Scientist: An arginine on a loop of cellulose synthase subunit D, from Pseudomonadota, meets two helices of a 65-residue minibinder.

The target is: MSSDALQTYFRSQQVSLQWLPVLRALAIELAASADAEGLRQLFFKVGERFANDAGDRFEQAQTLAELEEAVNEFWLQLHWGWVQLSEARGTIDIEHQAAPLAEAFGEEHLGWSVGLLEGFYQALFASLGAGASMRVQAVTEACGDMTVTLRFGQLS

The starting binder is: SSEREQRLLIVELQGQLDDRFAQMEGDGDLEEYIEELREIFRQNGMSDKWADFEEFVRREYRKSR

The two are predicted to dock like this:
Amino acid sequence: MSSDALQTYFRSQQVSLQWLPVLRALAIELAASADAEGLRQLFFKVGERFANDAGDRFEQAQTLAELEEAVNEFWLQLHWGWVQLSEARGTIDIEHQAAPLAEAFGEEHLGWSVGLLEGFYQALFASLGAGASMRVQAVTEACGDMTVTLRFGQLS
Amino acid sequence: SSEREQRLLIVELQGQLDDRFAQMEGDGDLEEYIEELREIFRQNGMSDKWADFEEFVRREYRKSR
């Protein structure tokens, strides 16, 4: 079994069979009634609420390594994959692995469904003291079924 | 402020460097900026990290010229 086939099988188990057809149909109806930028902003707001509902569980992390560990405890419990945080010049790079976005909402809708992770990490960093000029944005060319790459940094 | 908050501030300041360097006409402007940054580090309890950050800023300035 190829690595691609195994990854495809794994992703097919990420979302409950009870909800999968509902989520897919919802994504199709949303795409038919709104443009991609509006849907990305809607999903951004969903992501912000998701982070806010997580409460203060990340508040005690004192380093980026501790933050990564705490966030991954949260993601793994929800079966939303895991994240790697790395610091670069003027940015924090966010590589989120195995998030169920493509499986839940469809690969063709990843361009706007990544907004959920943008909103989550934006609200997370804001709650941890990030300056108002700092933004989380998905790096579109680096996103796919298995990896969503995002960057926290200054607006250009 | 926590270590995490300090790292977030450092990342933010690093993200501002290119714009600030582009506005500079000479080395005197750099020294004024260096003093501004040092005061930010002092006010946020980050004096122990200042020497490394100053070296980084000066290195990046030379690259920008």
């Amino acid at each position: 079994m190829s690595s691609d086939a195994l990854q495809t099988y794994f992703r097919s188990q990420q979302v409950s069979l009870q909800w999968l057809p509902v989520l897919r149909a919802l994504a199709i109806e949303l795409a038919a009634s709104a443009d991609a930028e509006g849907l990305r902003q809607l999903f951004f707001k969903v992501g912000e609420r998701f982070a806010n509902d997580a409460g203060d569980r990340f508040e005690q992390a004192q380093t980026l390594a501790e933050l990564e560990e705490a966030v991954n405890e949260f993601w793994l419990q929800l079966h939303w994959g895991w994240v790697q945080l790395s610091e670069a010049r003027g940015t924090i790079d966010i590589e989120h692995q195995a998030a169920p976005l493509a499986e839940a909402f469809g690969e063709e809708h990843l361009g706007w469904s990544v907004g959920l992770l943008e909103g989550f990490y934006q609200a997370l960093f804001a709650s941890l003291g990030a300056g108002a000029s700092m933004r989380v944005q998905a790096v579109t060319e680096a996103c796919g079924d298995m990896t969503v790459t995002l960057r926290f940094g200054q607006l250009s | 402020s926590s270590e995490r908050e300090q790292r977030l501030l450092i990342v933010e300041l690093q993200g501002q460097l290119d714009d600030r360097f582009a506005q500079m006409e000479g080395d005197g402007d750099l020294e004024e900026y260096i003093e501004e940054l040092r005061e930010i580090f002092r006010q946020n309890g980050m004096s122990d990290k200042w020497a490394d950050f100053e070296e980084f800023v000066r290195r990046e300035y030379r690259k920008s010229r």

Colleague: Every structure and outcome here is computed, and none is measured.

Scientist: The binder's Leu17 grazes that arginine, target Arg89. What does Leu17Lys do to the strength of the complex?

Colleague: It is predicted to weaken it, leaving no reliable placement for the binder. So marginal a contact doesn't explain the loss.

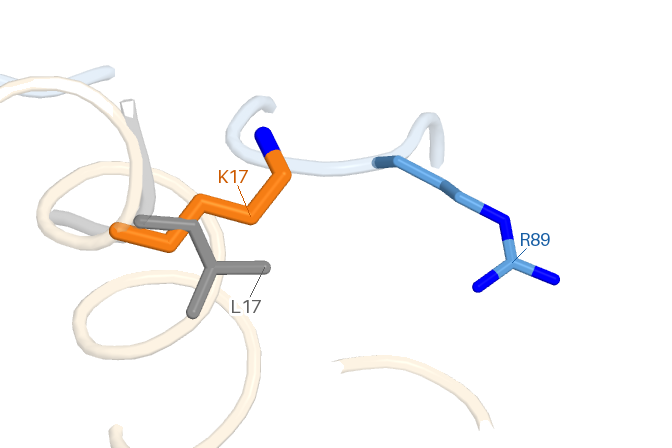
Leu17Lys beside target Arg89, with the old side chain gray, the new one orange and the target blue. Throughout, dashed lines are the polar contacts of just the one model drawn; the description keeps to bonds found in a majority of the models.

Scientist: Glu60, in the binder's third helix, lies against target Arg89 and forms a salt bridge with it. What does Glu60Pro do to affinity?

Colleague: Predicted affinity falls sharply, and the binding mode becomes uncertain. Proline removes the charge and probably disrupts the helix.

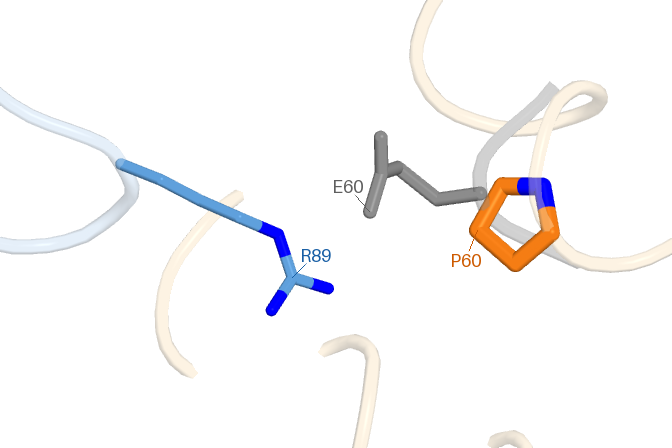
Glu60Pro, overlaid on the earlier pose, beside target Arg89.

Scientist: In the binder's first helix, Arg4 hydrogen-bonds to the target backbone at Glu59, Ala61 and Gln62, and rests against Gln62 and Leu128. Binder Glu5 brushes Leu128. Does binding drop with Arg4Tyr and Glu5Leu?

Colleague: Yes, steeply in the prediction, and no convincing complex emerges. A rigid tyrosine ring may fit poorly, but either replacement could be responsible.

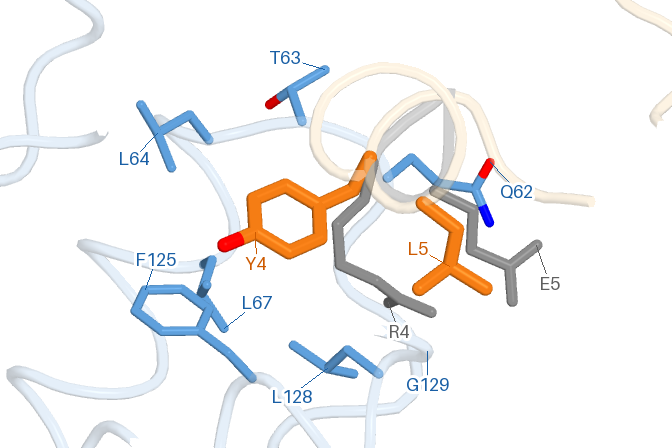
Arg4Tyr and Glu5Leu near target Gln62, Leu67 and Leu128.

Scientist: The next step pairs Arg4Ile, at that same position, with Gln14Glu, whose glutamine hydrogen-bonds to the backbone of target Gly90. Does it strengthen or weaken the complex?

Colleague: It greatly strengthens the modelled complex, and both replacements carry forward. Ile4 keeps the backbone bond to target Gln62 and nestles among Ala61, Gln62, Thr63, Leu67 and Leu128. Glu14 keeps the Gly90 bond and leans on Arg89, while binder Val11 loses touch with target Glu87. A branched hydrocarbon plausibly suits the leucines, and an acid the arginine, but their contributions can't be separated.

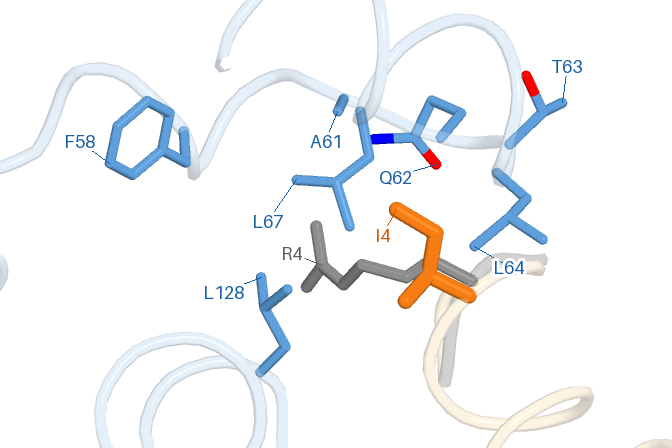
Arg4Ile among target Ala61, Gln62, Thr63, Leu67 and Leu128.

Scientist: Binder Asp18 forms a salt bridge with target Arg89. Is binding enhanced by Asp18Glu?

Colleague: No, predicted binding is essentially unaltered, so Asp18 stays. Glu18 makes no lasting contact, but binder Glu14 picks up a bridge to Arg89, perhaps compensating.

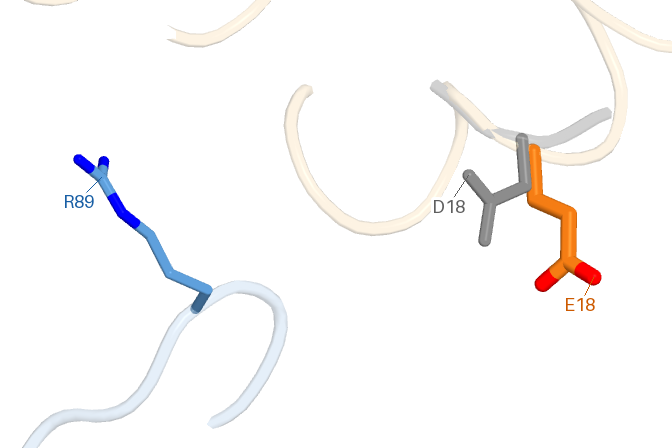
Asp18Glu near target Arg89.

Scientist: Binder Glu12 rests on target Met134 and hydrogen-bonds to Ser133 and, through its own backbone, Gln154. Following Glu12Asn, how does the binder compare with the best design so far?

Colleague: It is predicted to bind far worse. Asn12 still touches Met134, but loses Ser133 and bonds to Gln154 through its side chain instead. Glutamate's reach or charge may matter.

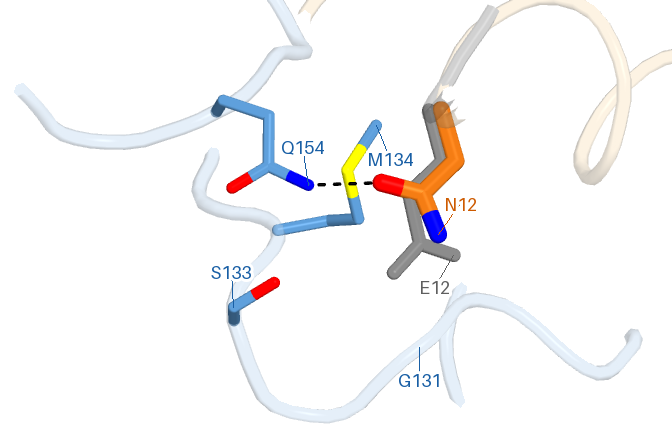
Glu12Asn near target Ser133, Met134 and Gln154.

Scientist: Binder Glu5 skims target Leu128 and Gly129, while binder Gln23 has no stable contact. What do Glu5Gln and Gln23Glu do to the complex's strength?

Colleague: Nothing notable is predicted, and neither is kept. Gln5 only grazes Leu128, and Glu23 stays unengaged.

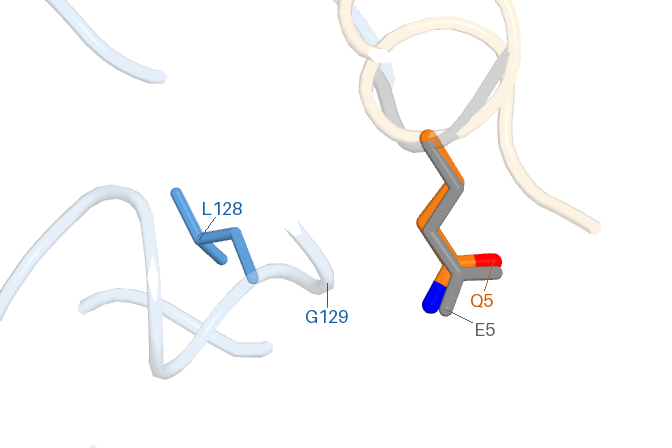
Glu5Gln near target Leu128 and Gly129.

Scientist: Binder Ile4 sits against target Leu67, Leu128 and the Gln62 loop, and binder Gly15 lightly touches target Gly90 and Gln154. What do Ile4Gln and Gly15Leu do to affinity?

Colleague: They lower predicted affinity greatly, with no dependable pose. A polar amide may suit the leucines poorly, or Leu15 may crowd the target.

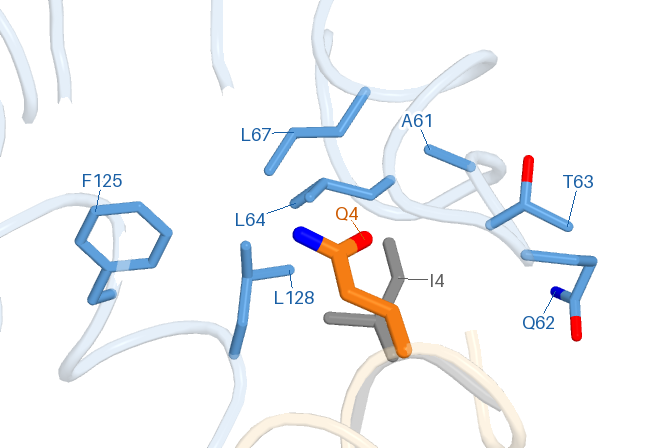
Ile4Gln, overlaid on the earlier pose, near target Gln62, Leu67 and Leu128.

Scientist: Ser2, just before the binder's first helix, brushes target Gln62. Does binding go down after Ser2His?

Colleague: No, it stays level in the prediction, and Ser2 remains. His2 finds no steady partner, and binder Val11 gains contact with target Ile92 without evident benefit.

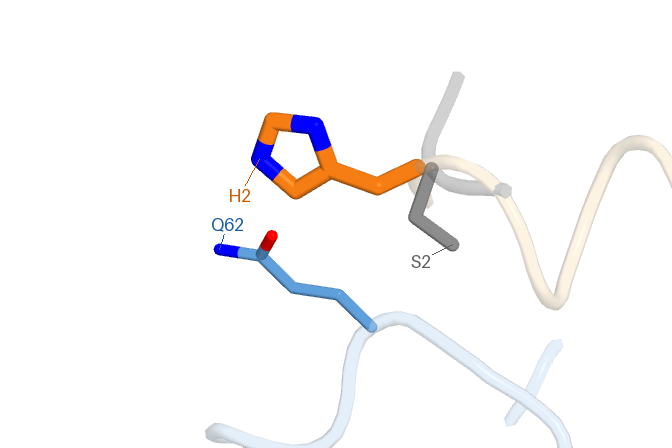
Ser2His near target Gln62.

Scientist: Glu12Asp shortens the binder's acid at target Ser133, Met134 and Gln154, and Gly15Ala adds a methyl where glycine skims Gly90 and Gln154. Does this step strengthen or weaken the complex?

Colleague: It weakens the modelled complex. Ala15 settles against Gly90 and Gln154, while Asp12 keeps Met134 but loses both hydrogen bonds. That suggests charge alone is insufficient, though alanine could share the blame.

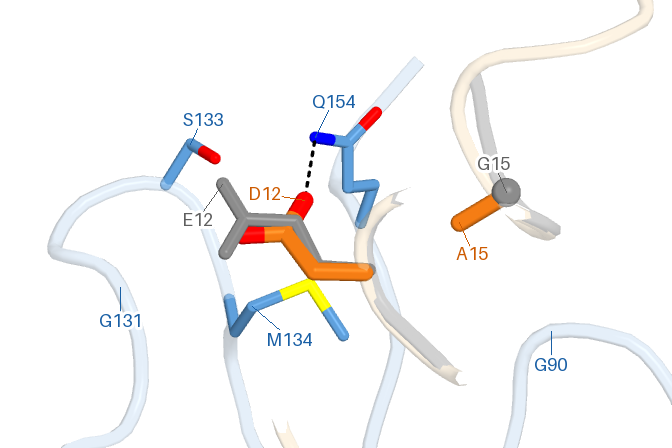
Glu12Asp and Gly15Ala near target Gly90, Ser133, Met134 and Gln154.

Scientist: Binder Arg7 lies against target Glu87 in a salt bridge. Is binding enhanced by Arg7Ser?

Colleague: Yes, predicted binding improves, making this the best design so far. Ser7 hydrogen-bonds to Glu87. Elsewhere on the binder, Ser2 meets Gln62, Val11 regains Glu87, and Glu14 bridges to Arg89. The smaller side chain may let the helix seat better.

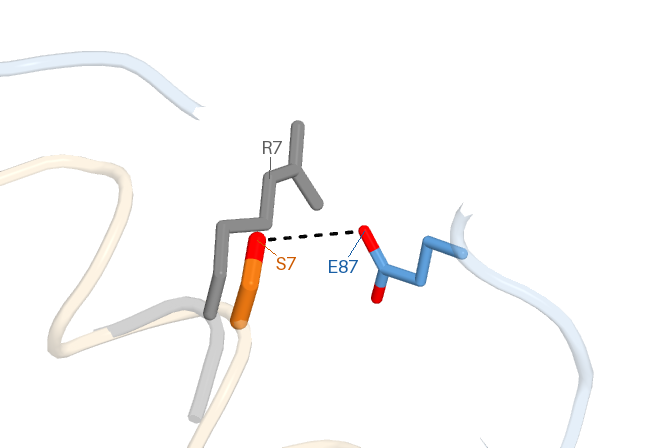
Arg7Ser beside target Glu87.

Scientist: Glu55, in the binder's third helix, has no lasting target contact. How does Glu55Arg compare with the best design so far?

Colleague: It is expected to bind comparably and isn't kept. Arg55 also lacks a partner, probably why reversing the charge matters little.

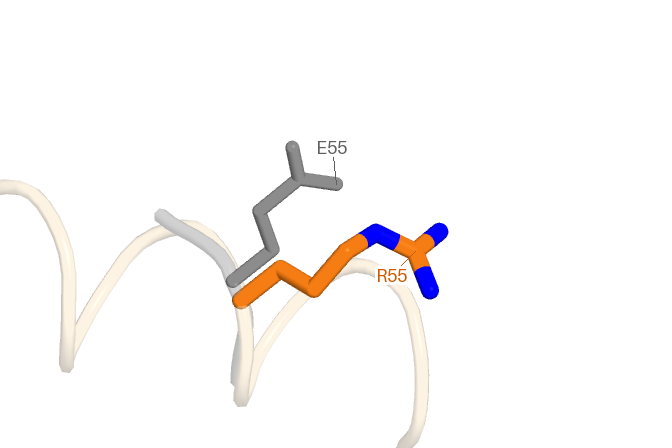
Glu55Arg, with no target residue close enough to draw.

Scientist: Binder Lys63 is similarly unengaged. What does Lys63Arg do to the strength of the complex?

Colleague: Nothing notable in the prediction, so Lys63 stays. Arginine preserves the charge and gains no steady contact.

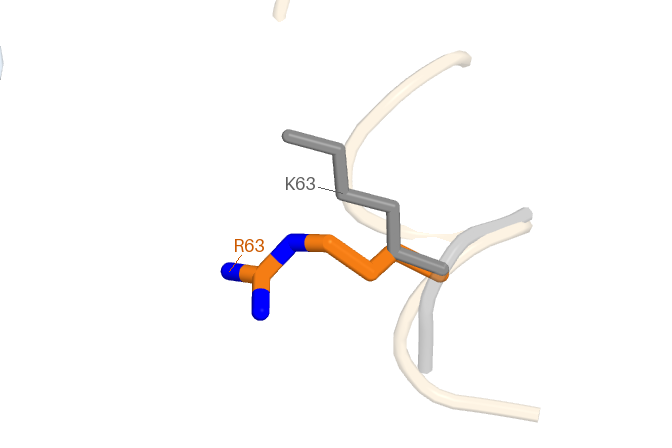
Lys63Arg, with no target residue nearby.

Scientist: Binder Ser7 hydrogen-bonds to target Glu87. What does Ser7His do to affinity?

Colleague: It lowers predicted affinity. His7 bonds to Glu87 and presses against it, and binder Glu5, Glu12 and Asp18 gain contacts. But binder Ser2 and Glu3 lose their hold on target Gln62 and Thr63. As with arginine, bulk here may shift the helix's start.

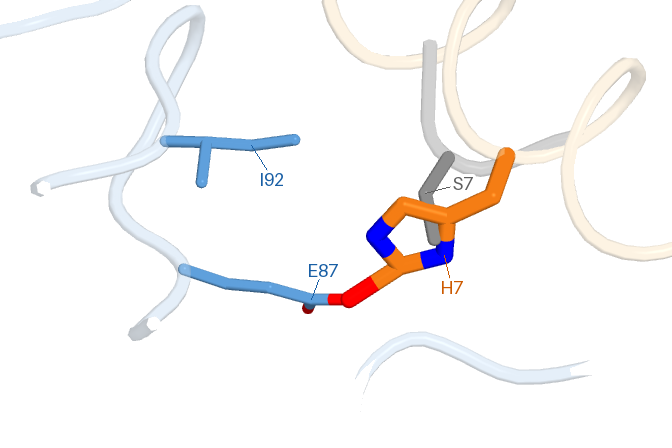
Ser7His near target Glu87 and Ile92.

Scientist: Binder Glu12 now touches target Met134, with its backbone bonded to Gln154. Does binding fall after Glu12Trp?

Colleague: Yes, it is predicted to fall. Trp12 keeps Met134 and bonds to Ser133, but binder Val11 loses target Glu87. The backbone bond to Gln154 also disappears, as with asparagine and aspartate, so glutamate may help position this stretch.

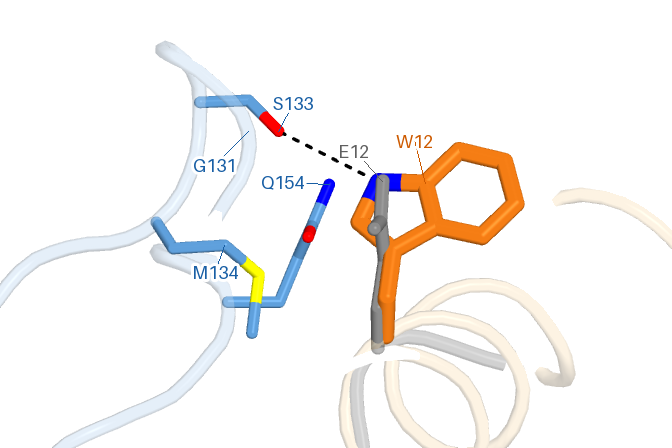
Glu12Trp near target Ser133, Met134 and Gln154.

Scientist: Binder Val11 fits against target Glu87, Gly90, Thr91 and Phe152, while binder Glu5 grazes Leu128. Do Glu5Arg and Val11Leu strengthen or weaken the complex?

Colleague: They greatly weaken the modelled complex. Arg5 stays peripheral, Leu11 trades Glu87 for Ile92, and binder Leu8 loses target Phe125. The larger leucine may displace its neighbour, though this step doesn't isolate it.

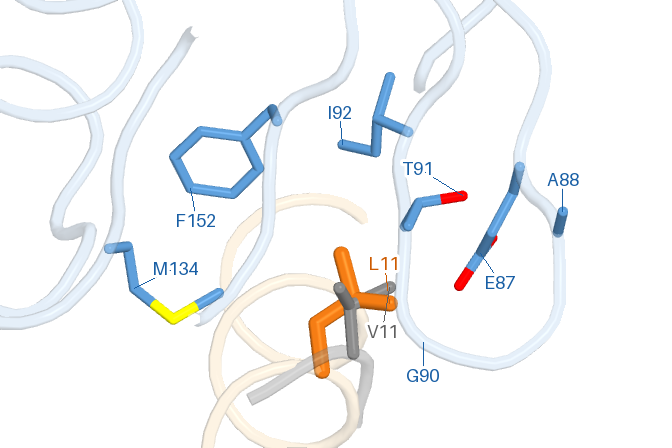
Val11Leu among target Glu87, Gly90, Thr91, Ile92 and Phe152.

Scientist: Binder Leu8 nestles against target Phe125, Leu128, Ala130 and Phe152. Is binding enhanced by Leu8Ala?

Colleague: No, predicted binding is greatly diminished. Ala8 reaches only Phe152, probably leaving a hydrophobic hollow unfilled.

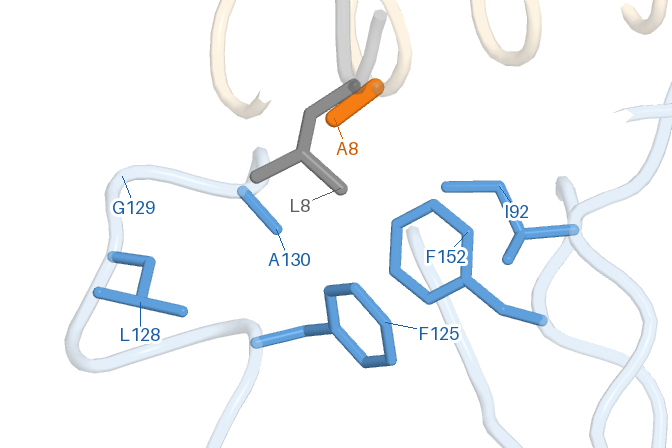
Leu8Ala among target Phe125, Leu128, Ala130 and Phe152.

Scientist: Val11Lys replaces the binder's valine against target Glu87, Gly90, Thr91 and Phe152. How does it compare with the best design so far?

Colleague: It is predicted to bind worse. Lys11 keeps those partners and adds Ile92, a salt bridge to Glu87 and a bond to Ala88's backbone, while binder Glu3 loses target Thr63. Accommodating a longer, charged side chain may cost more than the new contacts repay.

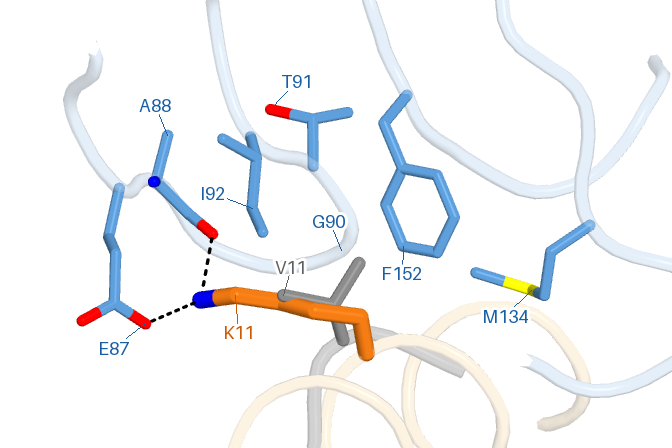
Val11Lys among target Glu87, Ala88, Ile92 and Phe152.

Scientist: Which design is best overall?

Colleague: The one carrying Arg4Ile, Arg7Ser and Gln14Glu, predicted to bind far better than the start, with a confidently modelled interface.

Its sequence is: SSEIEQSLLIVELEGQLDDRFAQMEGDGDLEEYIEELREIFRQNGMSDKWADFEEFVRREYRKSR

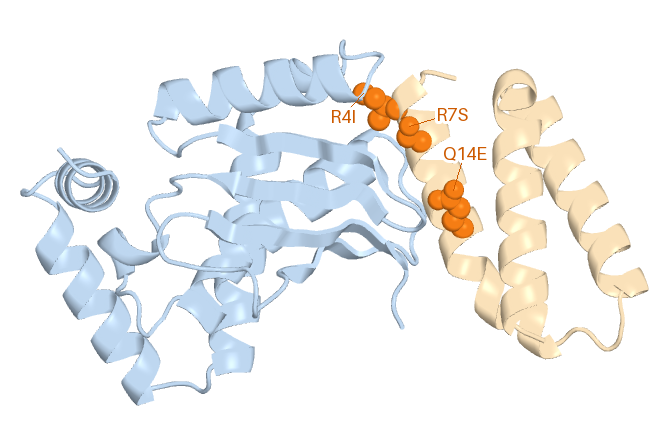
The final complex, with the target pale blue, the binder pale orange and the changed side chains as orange spheres.

Scientist: What does this target want from a binder?

Colleague: The predictions favor a closely fitted hydrophobic stripe on the binder's first helix: Ile4 against target Leu67 and Leu128, Leu8 against Phe125 and Phe152, and compact Val11 beside Thr91. Around it, they favor small, polar Ser7 facing target Glu87, Glu12 at Met134, and Glu14 at Arg89, which binder Asp52 and Phe56 also engage. The gain from Ile4 and Glu14 belongs to the pair.

They disfavor shrinking binder Leu8, enlarging positions 7 or 11, replacing Glu12, and putting lysine at 17 or proline at 60. Changes at 55 and 63 offer little, and a good fit appears to count for more than an extra salt bridge.